Mutating a miniprotein binder against a DUF4258 protein

The target is a DUF4258 domain-containing protein from unclassified Caudoviricetes.

Target sequence: MAFEGPSKGSENRSRIRVSDHAVLRYLERIGGFDIERLRGEISRRVTADWNGSGLYVPFSGHSFVVRQDADGPIVTTILEQPRKLRPFREFESND

Starting binder: SPLDFFSPELREDIKRLIRRIAEIEFGRELSDEGVRRGGDELAYLLTLFVLGSISAEEFIERTRRMLERILRRQ

Structure prediction before any mutation:
């Protein structure tokens, strides 16, 4: 006997997804928060601190990762680097 | 701290934001230390989110769990 042919509903693993836009609207609504200002401050501060050739810009014990894109350098993520290091952390010592 | 990376104005906006989230989602007021810790973590999560490093769902979930921990301790 089929176990009810429960279609998609037997586990209901699908969840209603939340878009990035919905989060941004929520933040604006509850606190007037301007996420584009945050992006702008990241861009300005990394631009000021980037030496023009490295992959990393220090950020409070972590690092911003700068990569080259078709439109020039772009910050792609944060590298959560442990403060412990292997002597000089690989990228710092020779990168 | 992640908060110290940003301008004073943005720091205050992030602190205001975490206070509002705690009030709206948990009906609770954060202590000054809770605002400092929550703001620091929210600044980091917002940065990950704006860079596309975490999804909207992950951002929501990590923010909620962080606030649950902070509120339990105050």
């Amino acid at each position: 006997m089929a176990f009810e042919g429960p279609s998609k509903g037997s586990e209901n693993r699908s969840r209603i997804r939340v878009s990035d836009h919905a989060v941004l609207r929520y933040l604006e609504r509850i606190g007037g928060f301007d996420i584009e200002r945050l992006r702008g401050e990241i861009s300005r501060r990394v631009t000021a601190d980037w030496n023009g050739s490295g992959l990393y810009v220090p950020f409070s014990g972590h690092s911003f990762v700068v990569r080259q894109d078709a439109d020039g350098p772009i910050v792609t993520t944060i590298l959560e680097q442990p403060r412990k290091l292997r002597p000089f952390r690989e990228f710092e010592s020779n990168d | 701290s992640p908060l110290d990376f940003f301008s004073p104005e943005l720091r205050e906006d992030i602190k205001r934001l975490i206070r509002r989230i705690a009030e709206i989602e948990f009906g609770r007021e954060l202590s000054d230390e809770g605002v400092r810790r929550g703001g620091d973590e929210l600044a980091y999560l917002l940065t990950l989110f704006v860079l596309g490093s975490i999804s909207a769902e992950e951002f929501i979930e990590r923010t909620r769990r962080m606030l649950e921990r902070i509120l339990r301790r105050q």

All structures and binding outcomes here are computed predictions, and none has been measured.

1. What does Ser1→Ala + Asp13→Gly + Ile24→Lys + Val50→Glu do to the starting binder, our parent until something beats it? On the target, Ser1 bonds to Ser60, Asp13 meets Phe33 and Arg37, Ile24 touches Ile30, and Val50 lies against Ile35, Leu38 and Arg39. The set is predicted to be harmful. Glu50 forms a salt bridge with Arg39 but loses Leu38, and Gly13 gives up Arg37 and most of its Phe33 contact. The new charge pair probably cannot repay the lost packing.

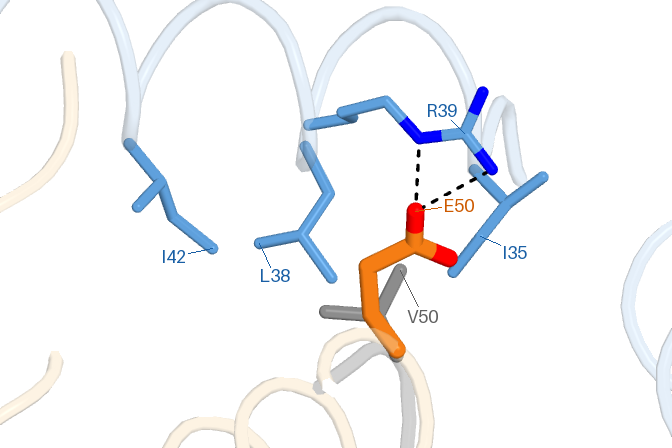
Val50→Glu near target Ile35, Leu38 and Arg39, with the old side chain gray, the new one orange and the target blue. Only one of the repeated predictions is pictured each time, with dashes for its possible hydrogen bonds; some don't hold up in repeat predictions, and the text doesn't count them.

2. How does Ile14→Gln + Ala56→Glu fare? Ile14 rests on target Phe33, and Ala56 on target Val18 and Asp20. The pair is predicted to be very harmful, with no reliable bound structure. Glutamine may suit the aromatic ring poorly, while glutamate could crowd and repel Asp20.

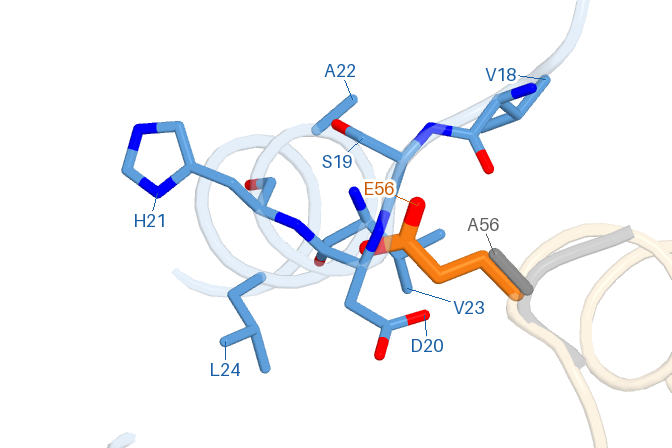
Ala56→Glu overlaid on the parent's pose, near target Val18, Asp20 and Val23.

3. What about Leu10→Lys + Arg20→Leu? Leu10 sits among target Phe33, Leu38 and Glu41, while Arg20 hydrogen-bonds to the backbone of target Ile30. The prediction is severe harm, and the binder's placement becomes uncertain. Lysine likely brings charge into a greasy patch, and leucine's side chain cannot donate a hydrogen bond.

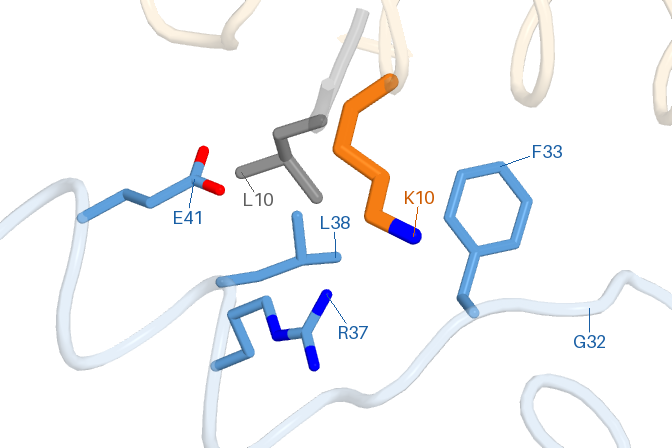
Leu10→Lys beside target Phe33, Leu38 and Glu41.

4. What follows from Leu17→Gly + Glu25→Pro + Phe49→Ala + Phe59→Asp? On the target, Leu17 covers Leu27, Ile30 and Phe33, Glu25 bonds to Tyr26, Phe49 spans Asp20, Val23 and Leu24, and Phe59 touches Val23. These mutations are predicted to be very harmful, and no convincing complex emerges. Three large hydrophobic side chains disappear, and glycine and proline may also destabilize the first helix.

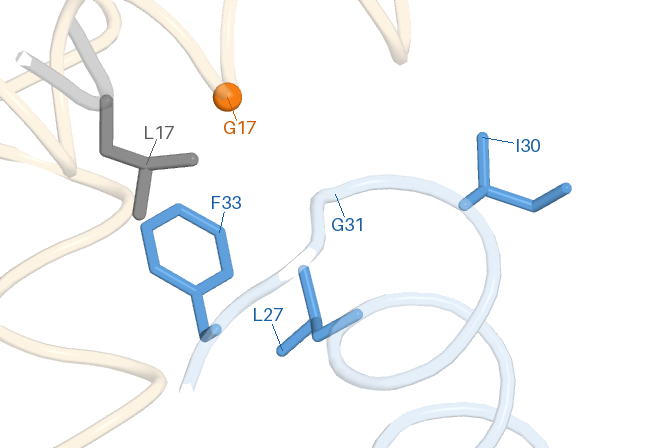
Leu17→Gly opposite target Leu27, Ile30 and Phe33.

5. Where does Asp13→Trp + Arg16→His + Ile21→Trp + Thr47→Trp lead? Asp13 pairs with target Arg37, Arg16 grazes target Gly31, Ile21 meets target Ile30, and Thr47 faces target Ile42, Phe64 and Ile78. It is predicted to be highly harmful. Trp47 adds target Phe59 and His62, yet the binder's Phe6, Ser7 and Ile14 all lose contacts. The bulky rings may wedge the surfaces apart.

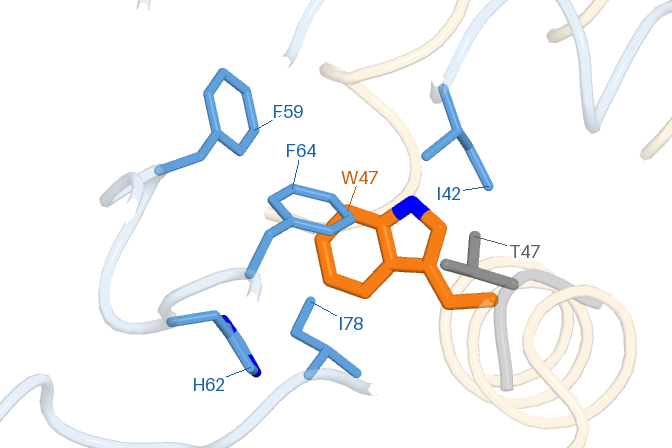
Thr47→Trp among target Ile42, Phe59, His62, Phe64 and Ile78.

6. How does the parent respond to Leu10→Val + Leu46→Arg? Both leucines press on target Phe33, and Leu10 also reaches Leu38 and Glu41. The expected effect is very harmful, leaving no dependable binding mode. Valine may be too short, and arginine too polar, for this hydrophobic cluster.

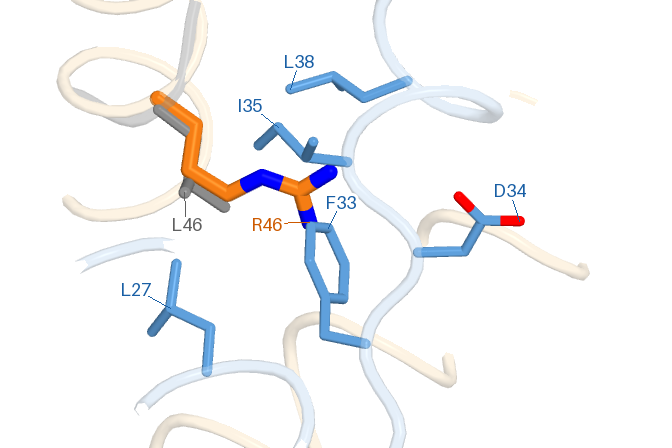
Leu46→Arg overlaid on the parent's pose, near target Leu27, Phe33 and Leu38.

7. What comes of Asp13→Leu + Phe59→Ser? Asp13 contacts target Phe33 and Arg37, and the binder's Phe59 leans on target Val23. Serious harm is predicted, again without a trustworthy complex. The Arg37 salt bridge is no longer possible, but losing the phenylalanine, which may also support the binder's fold, could matter more.

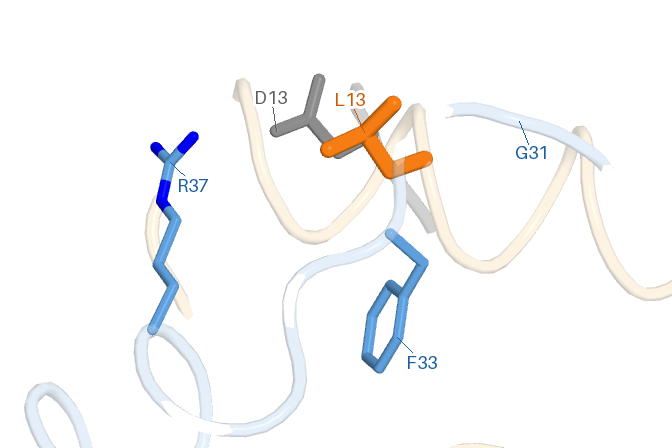
Asp13→Leu near target Gly31, Phe33 and Arg37.

8. And Arg20→Glu + Phe49→Ser? Arg20 bonds to the backbone of target Ile30, while Phe49 covers target Asp20, Val23 and Leu24. This pair is predicted to be strongly harmful. Glu20 still touches Ile30 without the bond, Ser49 makes no lasting contact, and the binder's Ala56 and Ile60 slip off target Val18. Two anchors probably loosen at once.

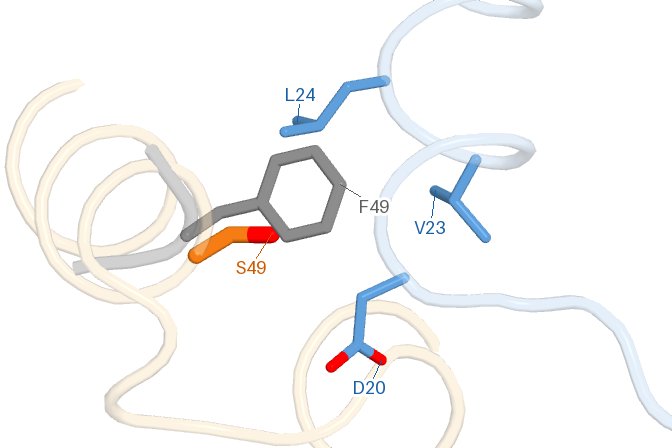
Phe49→Ser facing target Asp20, Val23 and Leu24.

9. What happens with Val50→Tyr + Ser53→Ile? Val50 nestles against target Ile35, Leu38 and Arg39, and Ser53 hydrogen-bonds to target Thr77. The combination is predicted to be harmful. Tyr50 bonds to Arg39 but, like glutamate earlier, misses Leu38, while Ile53 trades its bond for contact with Ile78. A rigid ring may fit poorly at position 50.

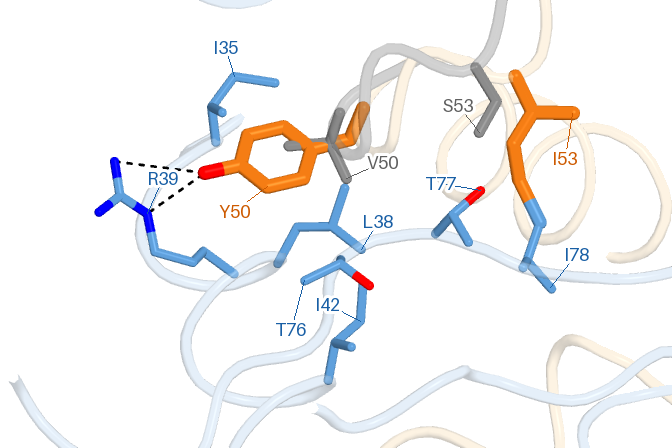
Val50→Tyr + Ser53→Ile near target Ile35, Leu38, Arg39, Thr77 and Ile78.

10. What is the effect of Leu48→Phe + Leu51→Ala? Leu48 touches target Ile78, and Leu51 meets target Phe64, Val75, Thr77 and Ile78. The pair is predicted to be helpful and becomes the parent. Phe48 spreads across His62, Ile78 and Glu80, Ala51 keeps Ile78, and the binder's Tyr44 gains a hydrogen bond to target Ser60. Shifting bulk along the helix may seat it better against the target's strands.

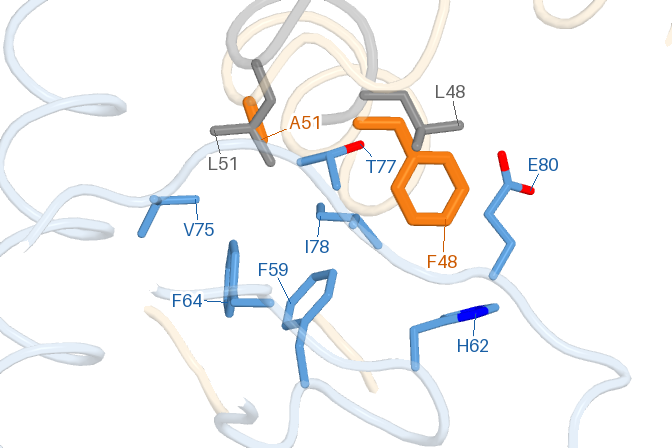
Leu48→Phe + Leu51→Ala against target His62, Phe64, Ile78 and Glu80.

11. How does Leu10→Phe + Ile24→Met + Phe49→Leu + Ala56→Leu compare? On the target, Leu10 contacts Phe33, Leu38 and Glu41, Ile24 skims Tyr26 and Ile30, Phe49 covers Asp20, Val23 and Leu24, and Ala56 meets Asp20 and Val23. The set is predicted to be very harmful. Phe10 adds Arg37 and Met24 settles on Ile30, but Leu49 only brushes Val23 and position 56 loses its backbone bond to Asp20. Uncovering the Asp20 region is a plausible cause.

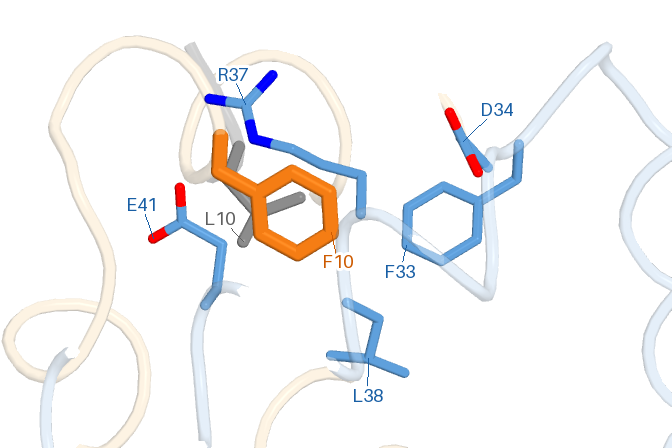
Leu10→Phe beside target Phe33, Arg37, Leu38 and Glu41.

12. What would you expect of Asp13→Ser + Ile24→Val + Val50→Met + Ala56→Gly? On the target, Asp13 meets Phe33 and Arg37, Ile24 grazes Tyr26 and Ile30, Val50 now touches Leu38 and Arg39, and Ala56 contacts Asp20 and Val23. Together they are predicted to be helpful, giving a new parent. Met50 adds Ile35 and Ile42, Val24 rests on Ile30, and Gly56 keeps the backbone bond to Asp20. Ser13 drops the salt bridge, but the binder's Ser7 now bonds to Arg37. Flexible methionine may fill its hydrophobic pocket better, though no mutation is tested alone.

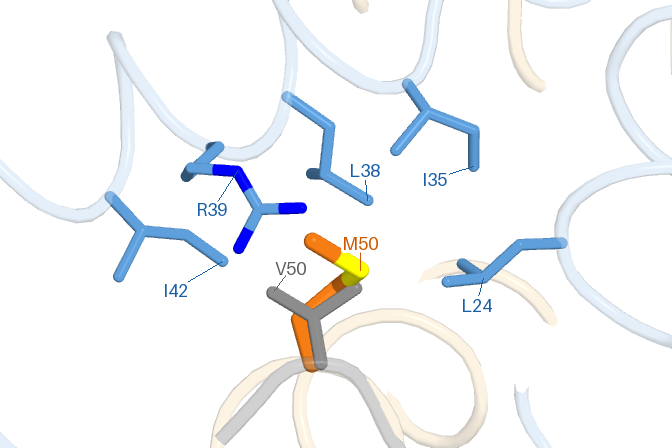
Val50→Met among target Ile35, Leu38, Arg39 and Ile42.

13. What does Ala43→Lys + Glu57→Asp bring? Ala43 is just within reach of target Phe59, while Glu57 lies along target Arg17 and Val18, bonding to the latter's backbone. The pair is predicted to be harmful. Lys43 finds no stable partner, and Asp57 scarcely reaches either residue. Aspartate is probably too short, although lysine may also disturb nearby contacts.

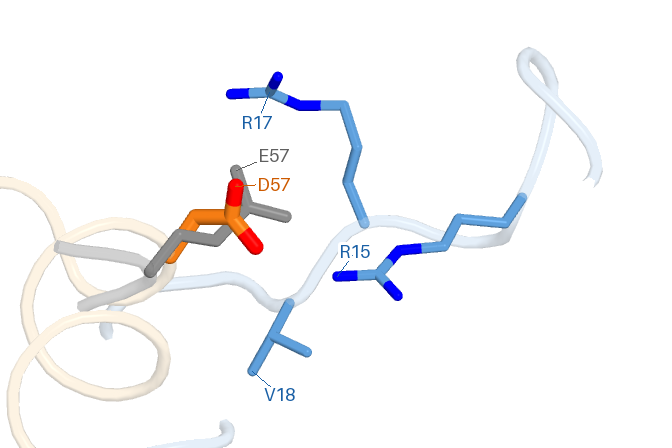
Glu57→Asp near target Arg15, Arg17 and Val18.

14. How does Pro2→Ala + Tyr44→Glu turn out? Pro2 touches target Phe59, and Tyr44 lies over target Phe59, Ser60 and His62, bonding to Ser60. This is predicted to be helpful, and both mutations pass into the parent. Ala2 keeps Phe59 and adds a backbone bond to Ser60, possibly using the amide hydrogen that proline lacks. Glu44 bonds to Ser60 and His62, suggesting that this edge suits polar partners.

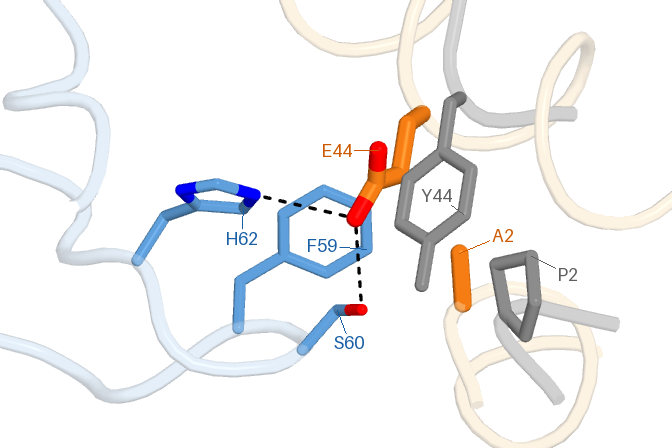
Pro2→Ala + Tyr44→Glu beside target Phe59, Ser60 and His62.

15. What about Glu57→Met + Phe59→Tyr? Glu57 contacts target Arg17 and Val18, and the binder's Phe59 touches target Val23 and Leu27. The mutations are predicted to be harmless but bring no clear gain, so the parent stays. Met57 keeps both neighbours without the hydrogen bond, and Tyr59 keeps Val23. Length at 57 and a ring at 59 may be what counts.

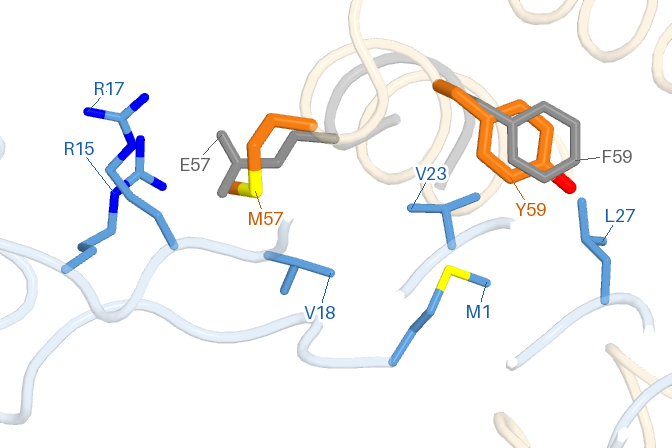
Glu57→Met + Phe59→Tyr near target Arg17, Val18, Val23 and Leu27.

16. What results from Val24→Leu + Phe48→Tyr? Val24 rests on target Ile30, and Phe48 on target His62, Ile78 and Glu80. The pair is predicted to be very harmful. Tyr48 keeps its contacts and adds a bond to His62, while Leu24 hardly meets Ile30 and the binder's Ile60 loses target Val18. These modest shifts do not explain so large a drop.

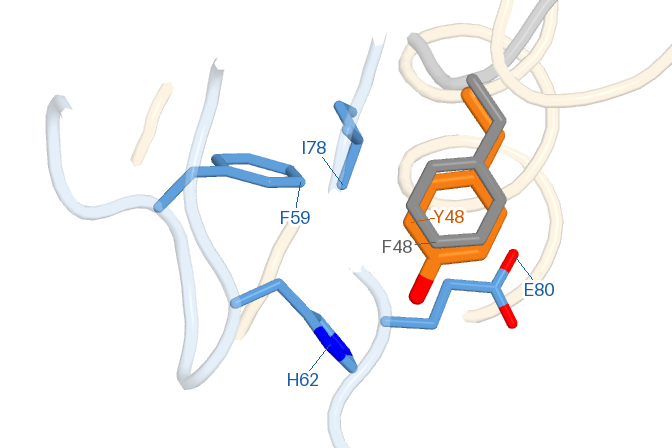
Phe48→Tyr against target His62, Ile78 and Glu80.

The best design comes from round 14 and carries the mutations of rounds 10, 12 and 14. It is predicted to bind far better than the start, with a confidently modelled interface.

Final binder: SALDFFSPELRESIKRLIRRIAEVEFGRELSDEGVRRGGDELAELLTFFMAGSISGEEFIERTRRMLERILRRQ

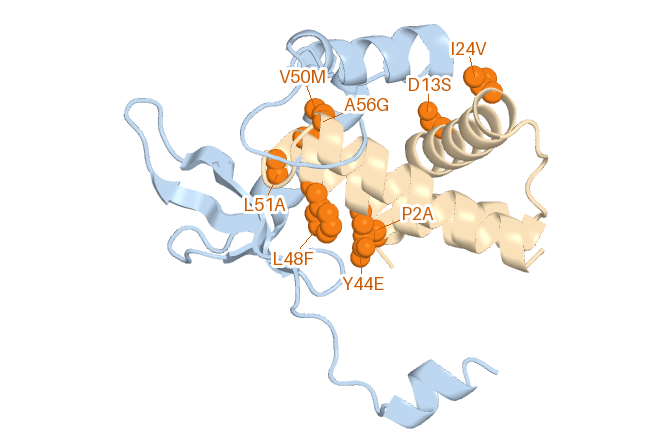
The final complex, with the target pale blue, the binder pale orange and side chains that differ from the start as orange spheres.

What does this target want? Because mutations came in groups, each preference is an inference. The predictions favor hydrophobic cover for the target's helices: binder Leu10, Ile14, Leu17 and Leu46 around Phe33, Met50 between Ile35 and Ile42, and Phe49 plus an aromatic residue at 59 over Val23. Against the target's strands, they favor binder Phe48 alongside a small Ala51.

At the edges, they favor hydrogen bonds from binder Ala2 and Glu44 to target Ser60, from Glu44 to His62, and from Arg20 to the Ile30 backbone. Binder positions 13, 24 and 56 do best with compact residues, and 57 with a long one.

The predictions argue against shrinking Phe49, putting charge into the hydrophobic patches, crowding target Asp20 and adding several tryptophans at once. An extra salt bridge or hydrogen bond is no guarantee of better predicted binding, especially when packing is lost.